The target is a DUF2087 domain-containing protein from Chamaesiphon.

Target sequence: MALRVLSSFVENDLITEIPASRKKRRIILKWLVQKFELERRYSEQELNQIIKPIHIDTATLRRELVGYNMMQRDNSIYQRVPESDWRMDSNY

Starting minibinder: SVEGLEYKLSLLDPVERENPKRLIAIYRRRARARGLSKAEEDRVINKLLNQYRPFFDRKAAARQ

All structures and binding effects described here are computed predictions, and none has been measured in a lab.

## Candidate 1: R22A

The starting design is the first template, the best design so far against which a candidate is judged. R22A shortens binder Arg22, on helix 2, which hydrogen-bonds to the backbone of target Asn12 and Pro53. Against the template, R22A likely loses on binding by a wide margin. The binder can no longer be placed reliably on the target, which suggests that the long arginine helps anchor it in a way a methyl group cannot.

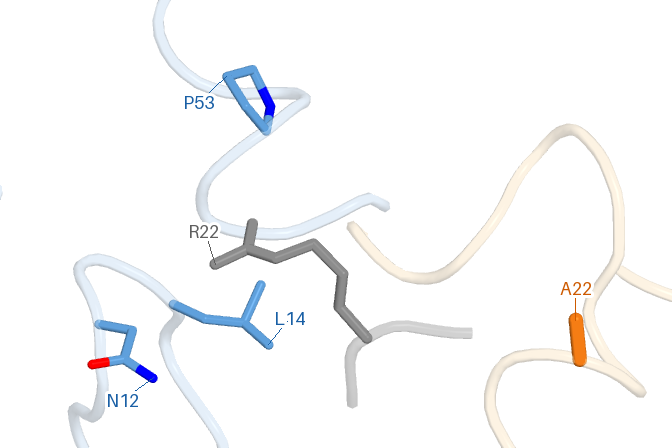
R22A overlaid on the template's pose near target Asn12, Leu14 and Pro53, with the old side chain gray, the new one orange and target residues blue. Here and below, any dashes link polar atoms that lie close in one sampled model; the text goes by what most predictions agree on, which may be fewer bonds.

## Candidate 2: R30K

Binder Arg30, further along helix 2, forms a salt bridge with target Glu11. R30K versus the template on predicted binding: about a tie. Lysine makes the same bridge, so the positive charge seems to matter more than the group carrying it. The template keeps arginine.

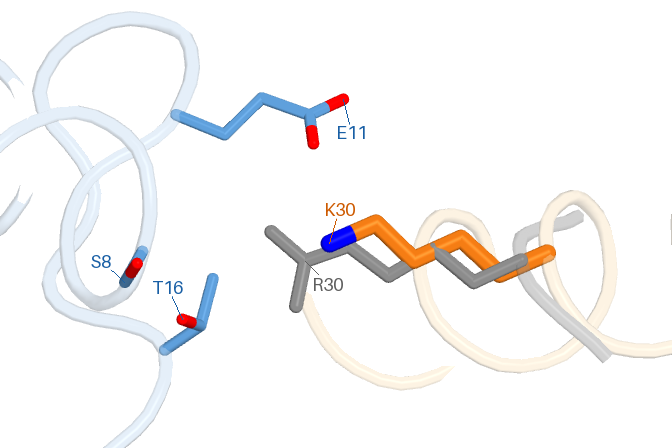
R30K beside target Ser8, Glu11 and Thr16.

## Candidate 3: L12A

Binder Leu12 sits in the loop before helix 2 and only grazes target Ile56. Following L12A, the binder is predicted to bind much more weakly. No dependable bound arrangement emerges, and losing so slight a contact doesn't explain that. Perhaps the leucine supports the binder's own fold.

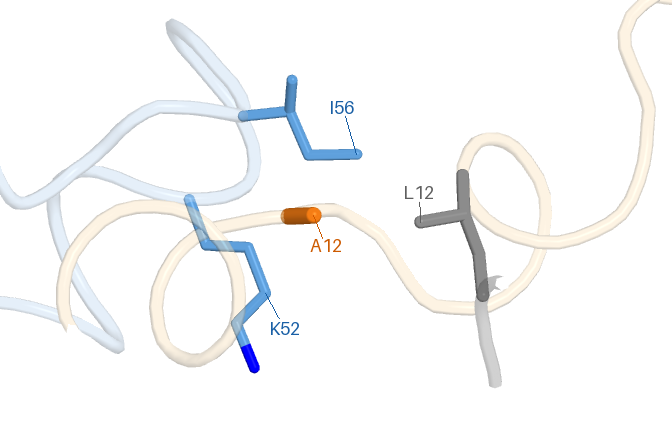
L12A overlaid on the template's pose, near target Lys52 and Ile56.

## Candidate 4: K8Y and P20L

Binder Lys8, on helix 1, has no consistent contact with the target, while Pro20, on helix 2, rests against target Ile56. Against the template, K8Y with P20L likely wins on binding by a wide margin, and both mutations enter the template.

Tyr8 still has no regular partner and Leu20 only brushes Ile56. The gains appear nearby, where binder Asp13 now forms a salt bridge with target Lys52 and binder Val15 leans on that lysine. Replacing a helical proline may let the start of helix 2 settle better, but neither mutation is tested alone.

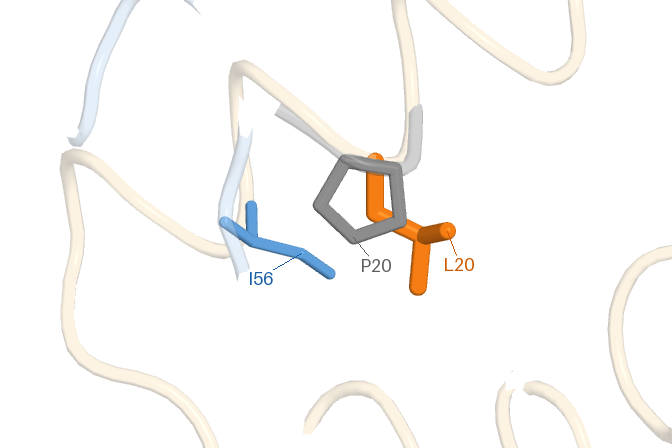
P20L next to target Ile56.

## Candidate 5: L23P and F55L

Binder Leu23, in the middle of helix 2, lies against target Leu14 and Thr16, and binder Phe55, on helix 3, covers target Ile56 and Asp57. L23P with F55L versus the template on predicted binding: a large advantage to the template.

Both new residues keep those partners, but the surroundings shift. Binder Asn19, Arg22 and Tyr27 lose their hydrogen bonds to the backbone of target Pro53, Asn12 and Thr16, respectively. New contacts, from binder Leu12 to target Ile56 and from binder Tyr27 and Leu48 to target Glu17, apparently don't compensate. Proline plausibly distorts the helix, although the smaller side chain at 55 may also cost something.

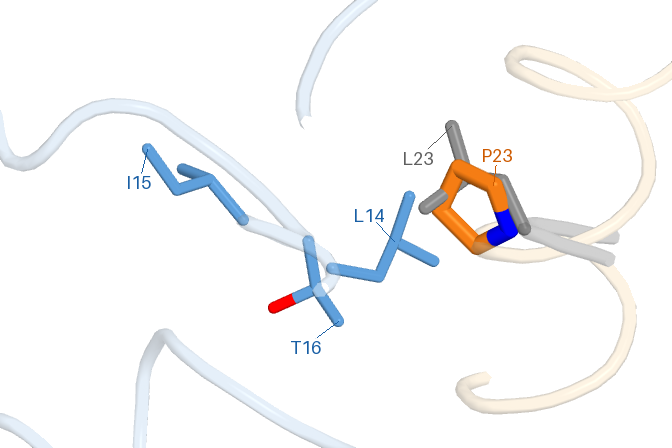
L23P facing target Leu14, Ile15 and Thr16.

## Candidate 6: N19H and Y52H

Binder Asn19, on helix 2, hydrogen-bonds to the backbone of target Lys52 and Pro53 and touches Ile56. Binder Tyr52, on helix 3, sits against target His55 and Ile56. Following N19H and Y52H, the binder is expected to bind more weakly.

His19 keeps the Pro53 bond and contacts target Leu14, Ile54, His55 and Ile56, whereas His52 hardly reaches the tyrosine's partners. Binder Leu12 gains contact with target Ile56, and binder Leu23 leaves target Leu14. Thinner packing at 52 is a possible cause, as is a ring crowding position 19.

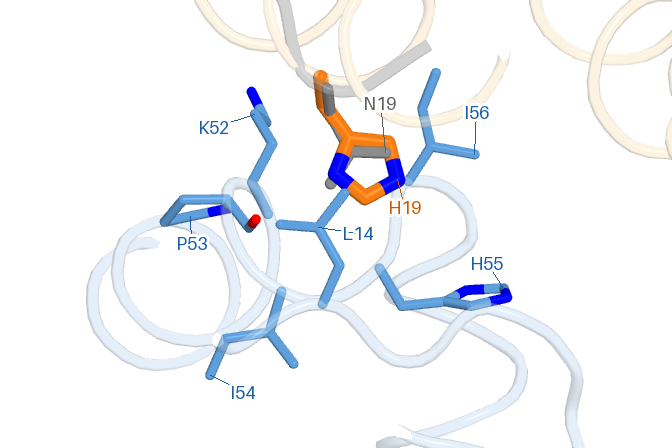
N19H among target Leu14 and Lys52 through Ile56.

## Candidate 7: Y52F

This mutation removes only the hydroxyl from binder Tyr52, the ring lying on target His55 and Ile56. Against the template, Y52F likely ties on binding. Phenylalanine keeps both partners, though binder Leu23 slips off target Leu14. The ring appears to do most of the work here, and the template stays as it is.

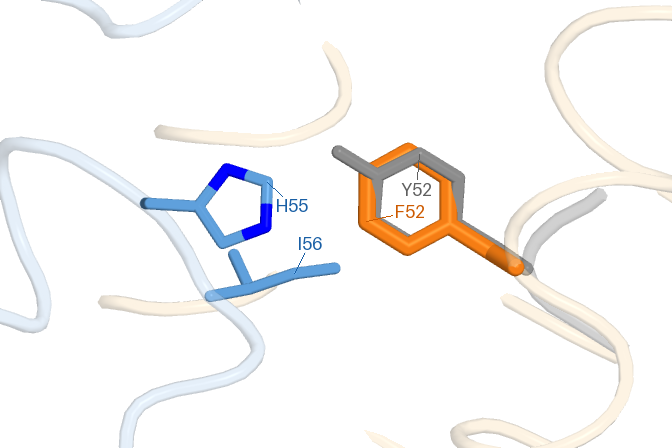
Y52F against target His55 and Ile56.

## Candidate 8: N19L and I26Y

Binder Asn19 bonds to the target backbone at Lys52 and Pro53, and binder Ile26, on helix 2, nestles among target Glu11, Leu14 and Thr16. Comparing N19L plus I26Y with the template, the predicted binding advantage goes to the template.

Leu19 trades the hydrogen bonds for packing against target Leu14 and Pro53 through Ile56. Tyr26 keeps Glu11 and Thr16 but not Leu14, and binder Arg30 loses its salt bridge to Glu11. The bulky tyrosine may disturb that charge pair, though the mutations' effects can't be separated.

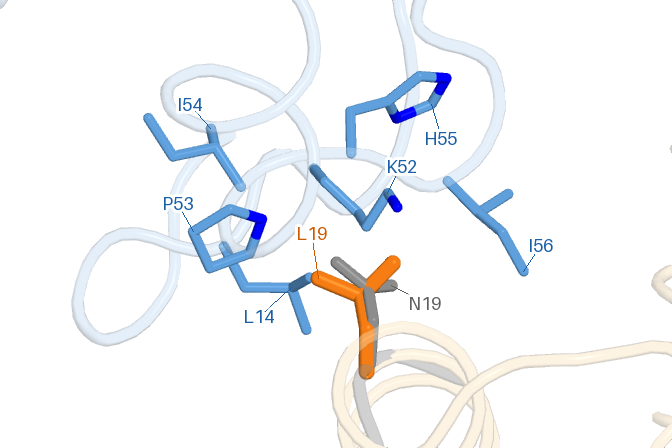
N19L with target Leu14 and Lys52 through Ile56.

## Candidate 9: Y27L and R30Q

Binder Tyr27, on helix 2, lies on target Thr16 and hydrogen-bonds to its backbone, while binder Arg30 pairs with target Glu11. Following Y27L and R30Q, modelled binding is much weaker.

Leu27 has no lasting target contact, and Gln30 offers Glu11 a neutral hydrogen bond in place of the salt bridge. Binder Arg22 also loses its bond to target Asn12, and binder Ile26 comes off Thr16. Weakening neighbouring attachments together probably loosens this whole stretch of helix.

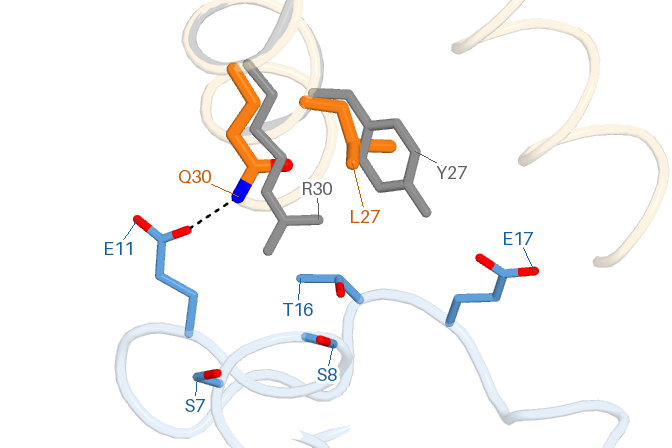
Y27L and R30Q near target Glu11, Thr16 and Glu17.

## Candidate 10: D13Q

Binder Asp13, in the loop, has had a salt bridge to target Lys52 since candidate 4. Against the template, D13Q likely loses on binding. Glutamine still hydrogen-bonds to the lysine but carries no charge. Because this is a single mutation, it suggests fairly directly that the negative charge is useful here.

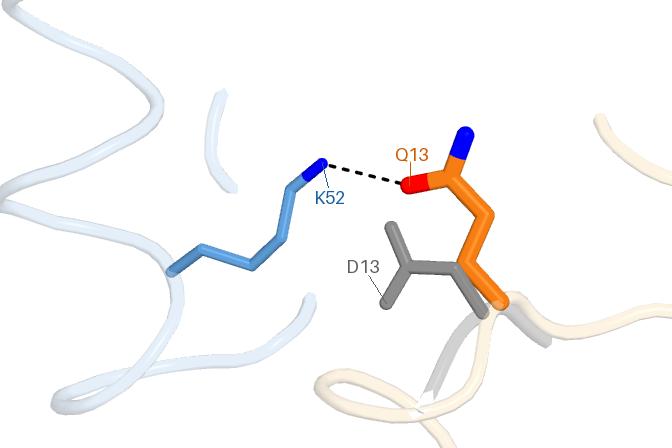
D13Q beside target Lys52.

## Candidate 11: R22Q and F55D

In this template, binder Arg22 bonds to the backbone of target Asn12 and touches Leu14, and binder Phe55 lies over target Ile56 and Asp57. R22Q with F55D versus the template on computed binding: advantage to the template.

Gln22 keeps Leu14 but lacks the backbone bond, and binder Leu23 loses its own Leu14 contact. Asp55 gives up the ring's packing and puts a negative charge beside target Asp57. Repulsion and lost contacts could both contribute.

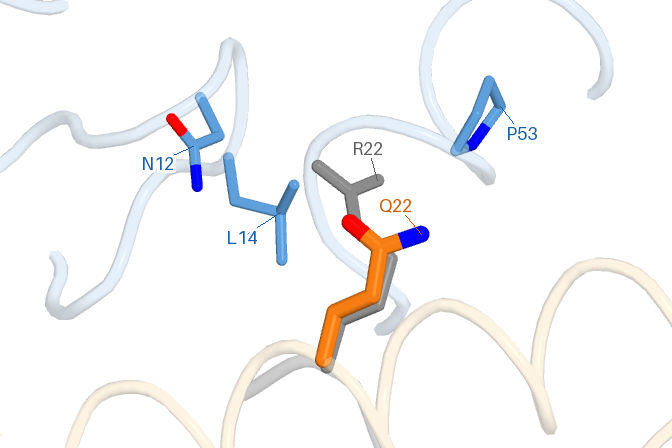
R22Q near target Asn12, Leu14 and Pro53.

## Candidate 12: I26R and Y52Q

Binder Ile26 contacts target Glu11, Leu14 and Thr16, and binder Tyr52 contacts target His55 and Ile56. Following I26R and Y52Q, the binder is predicted to bind far more weakly. Its position is too uncertain for new contacts to be read. Swapping packing residues on both helices for flexible polar ones may remove too much nonpolar surface.

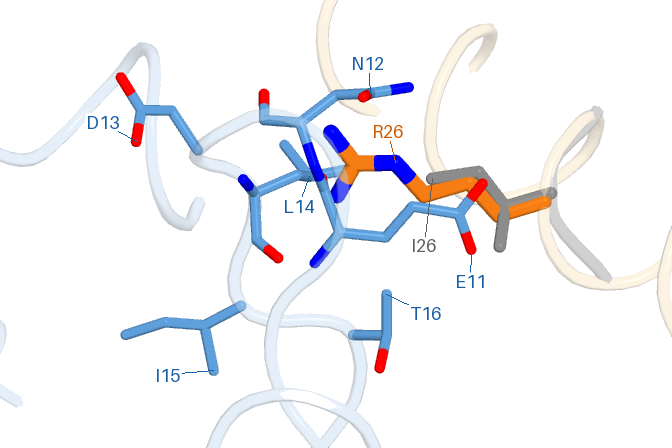
I26R overlaid on the template's pose, alongside target Glu11 through Thr16.

## Candidate 13: E16D and R30M

Binder Glu16, early in helix 2, rests on target Lys52 and Ile56, and binder Arg30 bridges to target Glu11. Against the template, E16D with R30M likely loses heavily on binding. No trustworthy complex is predicted, so any reason rests on chemistry alone. Methionine cannot form a salt bridge, and aspartate is shorter and less suited to a helix than glutamate. Either could matter.

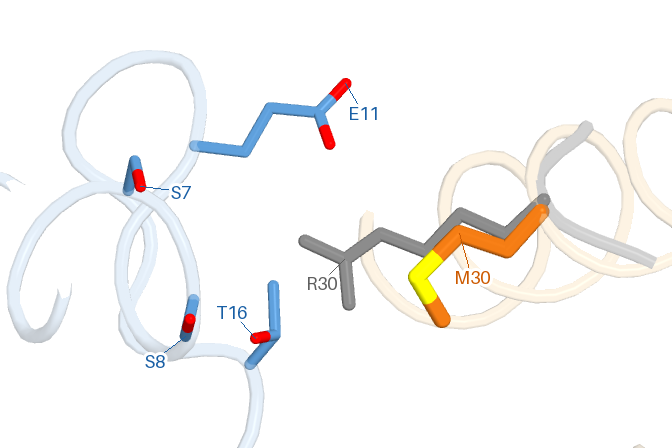
R30M overlaid on the template's pose, near target Ser7, Ser8, Glu11 and Thr16.

## Candidate 14: R22L and F55Y

These mutations again replace binder Arg22, which reaches target Asn12 and Leu14, and binder Phe55, which covers target Ile56 and Asp57. Between R22L plus F55Y and the template, predicted binding favors the template.

Tyr55 keeps the packing and adds a hydrogen bond to the Ile56 backbone. Leu22 cannot bond to Asn12 and only skims Leu14, which binder Leu23 no longer touches. The contacts point to the missing arginine, consistent with R22A, but F55Y is never tested alone.

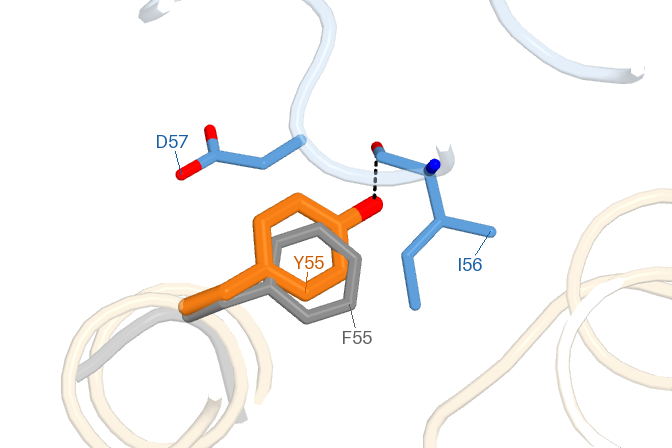
F55Y against target Ile56 and Asp57.

## Candidate 15: N19M

Here binder Asn19, which bonds to the backbone of target Lys52 and Pro53 and touches Ile56, changes by itself. Following N19M, the binder is expected to bind about as strongly as before. Methionine lies against target Leu14, Pro53 and Ile56, and that nonpolar contact seems to offset the lost hydrogen bonds. The template is unchanged.

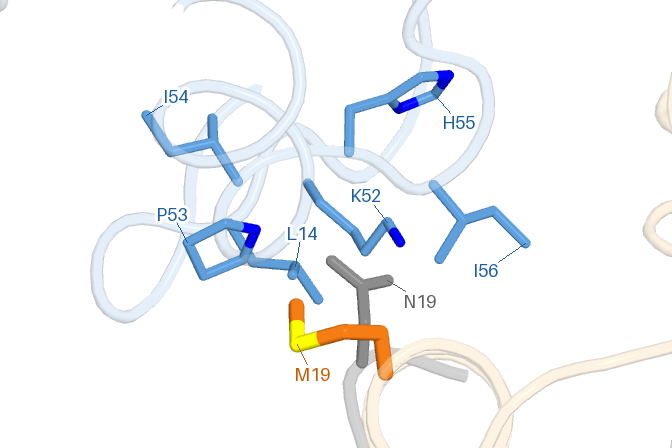
N19M amid target Leu14 and Lys52 through Ile56.

## Candidate 16: N19V

N19V puts a small branched side chain in place of the same binder asparagine, beside target Lys52, Pro53 and Ile56. Against the template, N19V likely wins on binding, and it is carried forward with K8Y and P20L.

Valine fits against Pro53 and Ile56. It is cheaper to strip of water than asparagine and has less flexibility to lose than methionine, which may explain the gain. Methionine touches more of the target yet only ties, so fit seems to matter more than reach.

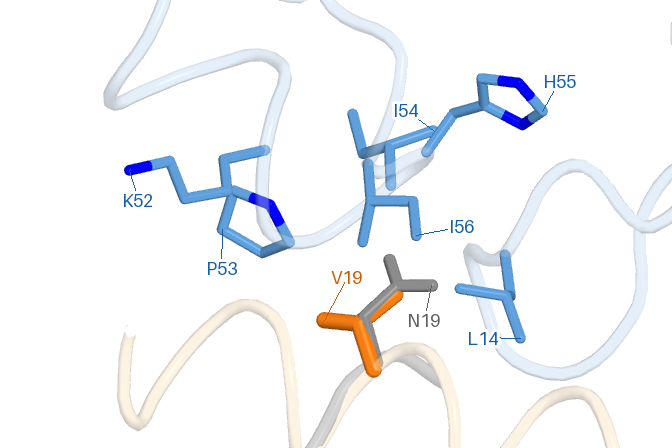
N19V facing target Leu14 and Lys52 through Ile56.

## Candidate 17: E16L and Y27F

In the new template, binder Glu16 lies against target Lys52 and Ile56 and also forms a salt bridge with the lysine. Binder Tyr27 rests on target Thr16 and bonds to its backbone. E16L with Y27F versus the template on predicted binding: a large advantage to the template.

Both replacements preserve the packing, but the salt bridge and hydrogen bond are gone. That suggests at least one of these positions does poorly with a large, purely nonpolar side chain.

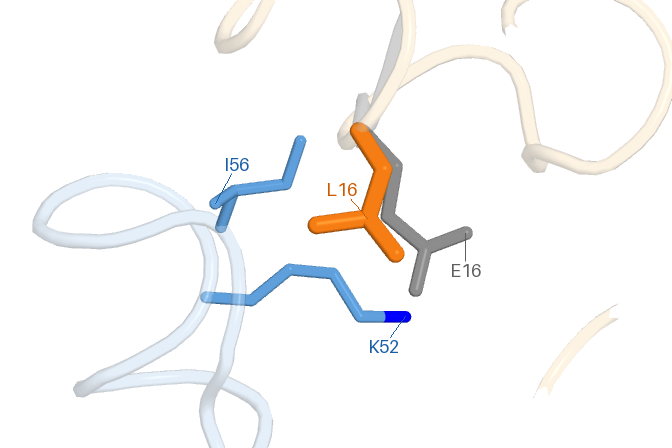
E16L beside target Lys52 and Ile56.

## Candidate 18: E16A

E16A trims binder Glu16, with its bridge to target Lys52 and contact with Ile56, to a methyl group. Following E16A, modelled binding is about as strong as before, and the template keeps glutamate.

Alanine touches only Lys52, so this salt bridge looks dispensable. That shifts suspicion in candidate 17 toward the lost Tyr27 hydroxyl, although leucine at 16 could carry its own penalty.

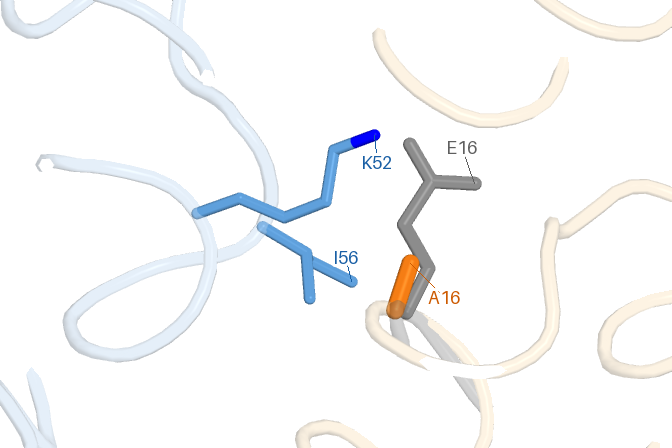
E16A next to target Lys52 and Ile56.

## What this target wants

The best design is candidate 16, which carries K8Y, N19V and P20L. Its interface is confidently modelled, and it is predicted to bind far better than the starting design.

Final sequence: SVEGLEYYLSLLDPVEREVLKRLIAIYRRRARARGLSKAEEDRVINKLLNQYRPFFDRKAAARQ

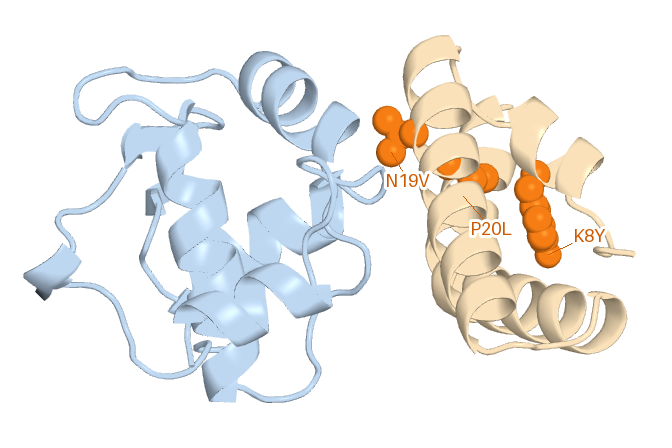
The final complex, with the target pale blue, the binder pale orange and the side chains from K8Y, N19V and P20L as orange spheres.

Around target Pro53, His55 and Ile56, the predictions favor nonpolar packing: a compact valine at binder position 19, tyrosine or phenylalanine at 52, and probably an aromatic ring at 55. Binder Leu20 is favored together with Tyr8, their separate contributions unknown.

On the polar side, they favor a negative charge at binder position 13 for target Lys52, arginine or lysine at 30 for target Glu11, and arginine at 22 for the backbone of target Asn12. Paired mutations also suggest keeping binder Leu23, Ile26 and Tyr27, hydroxyl included, against target Thr16. Binder position 16 tolerates alanine.

The predictions argue against cutting binder Leu12 or Arg22 back to alanine and against neutralizing binder Asp13. With less certainty, since these changes come in pairs, they also disfavor proline in the middle of helix 2, bulky or charged residues at 26, smaller polar residues at 52, an uncharged residue at 30, and an acidic side chain facing target Asp57.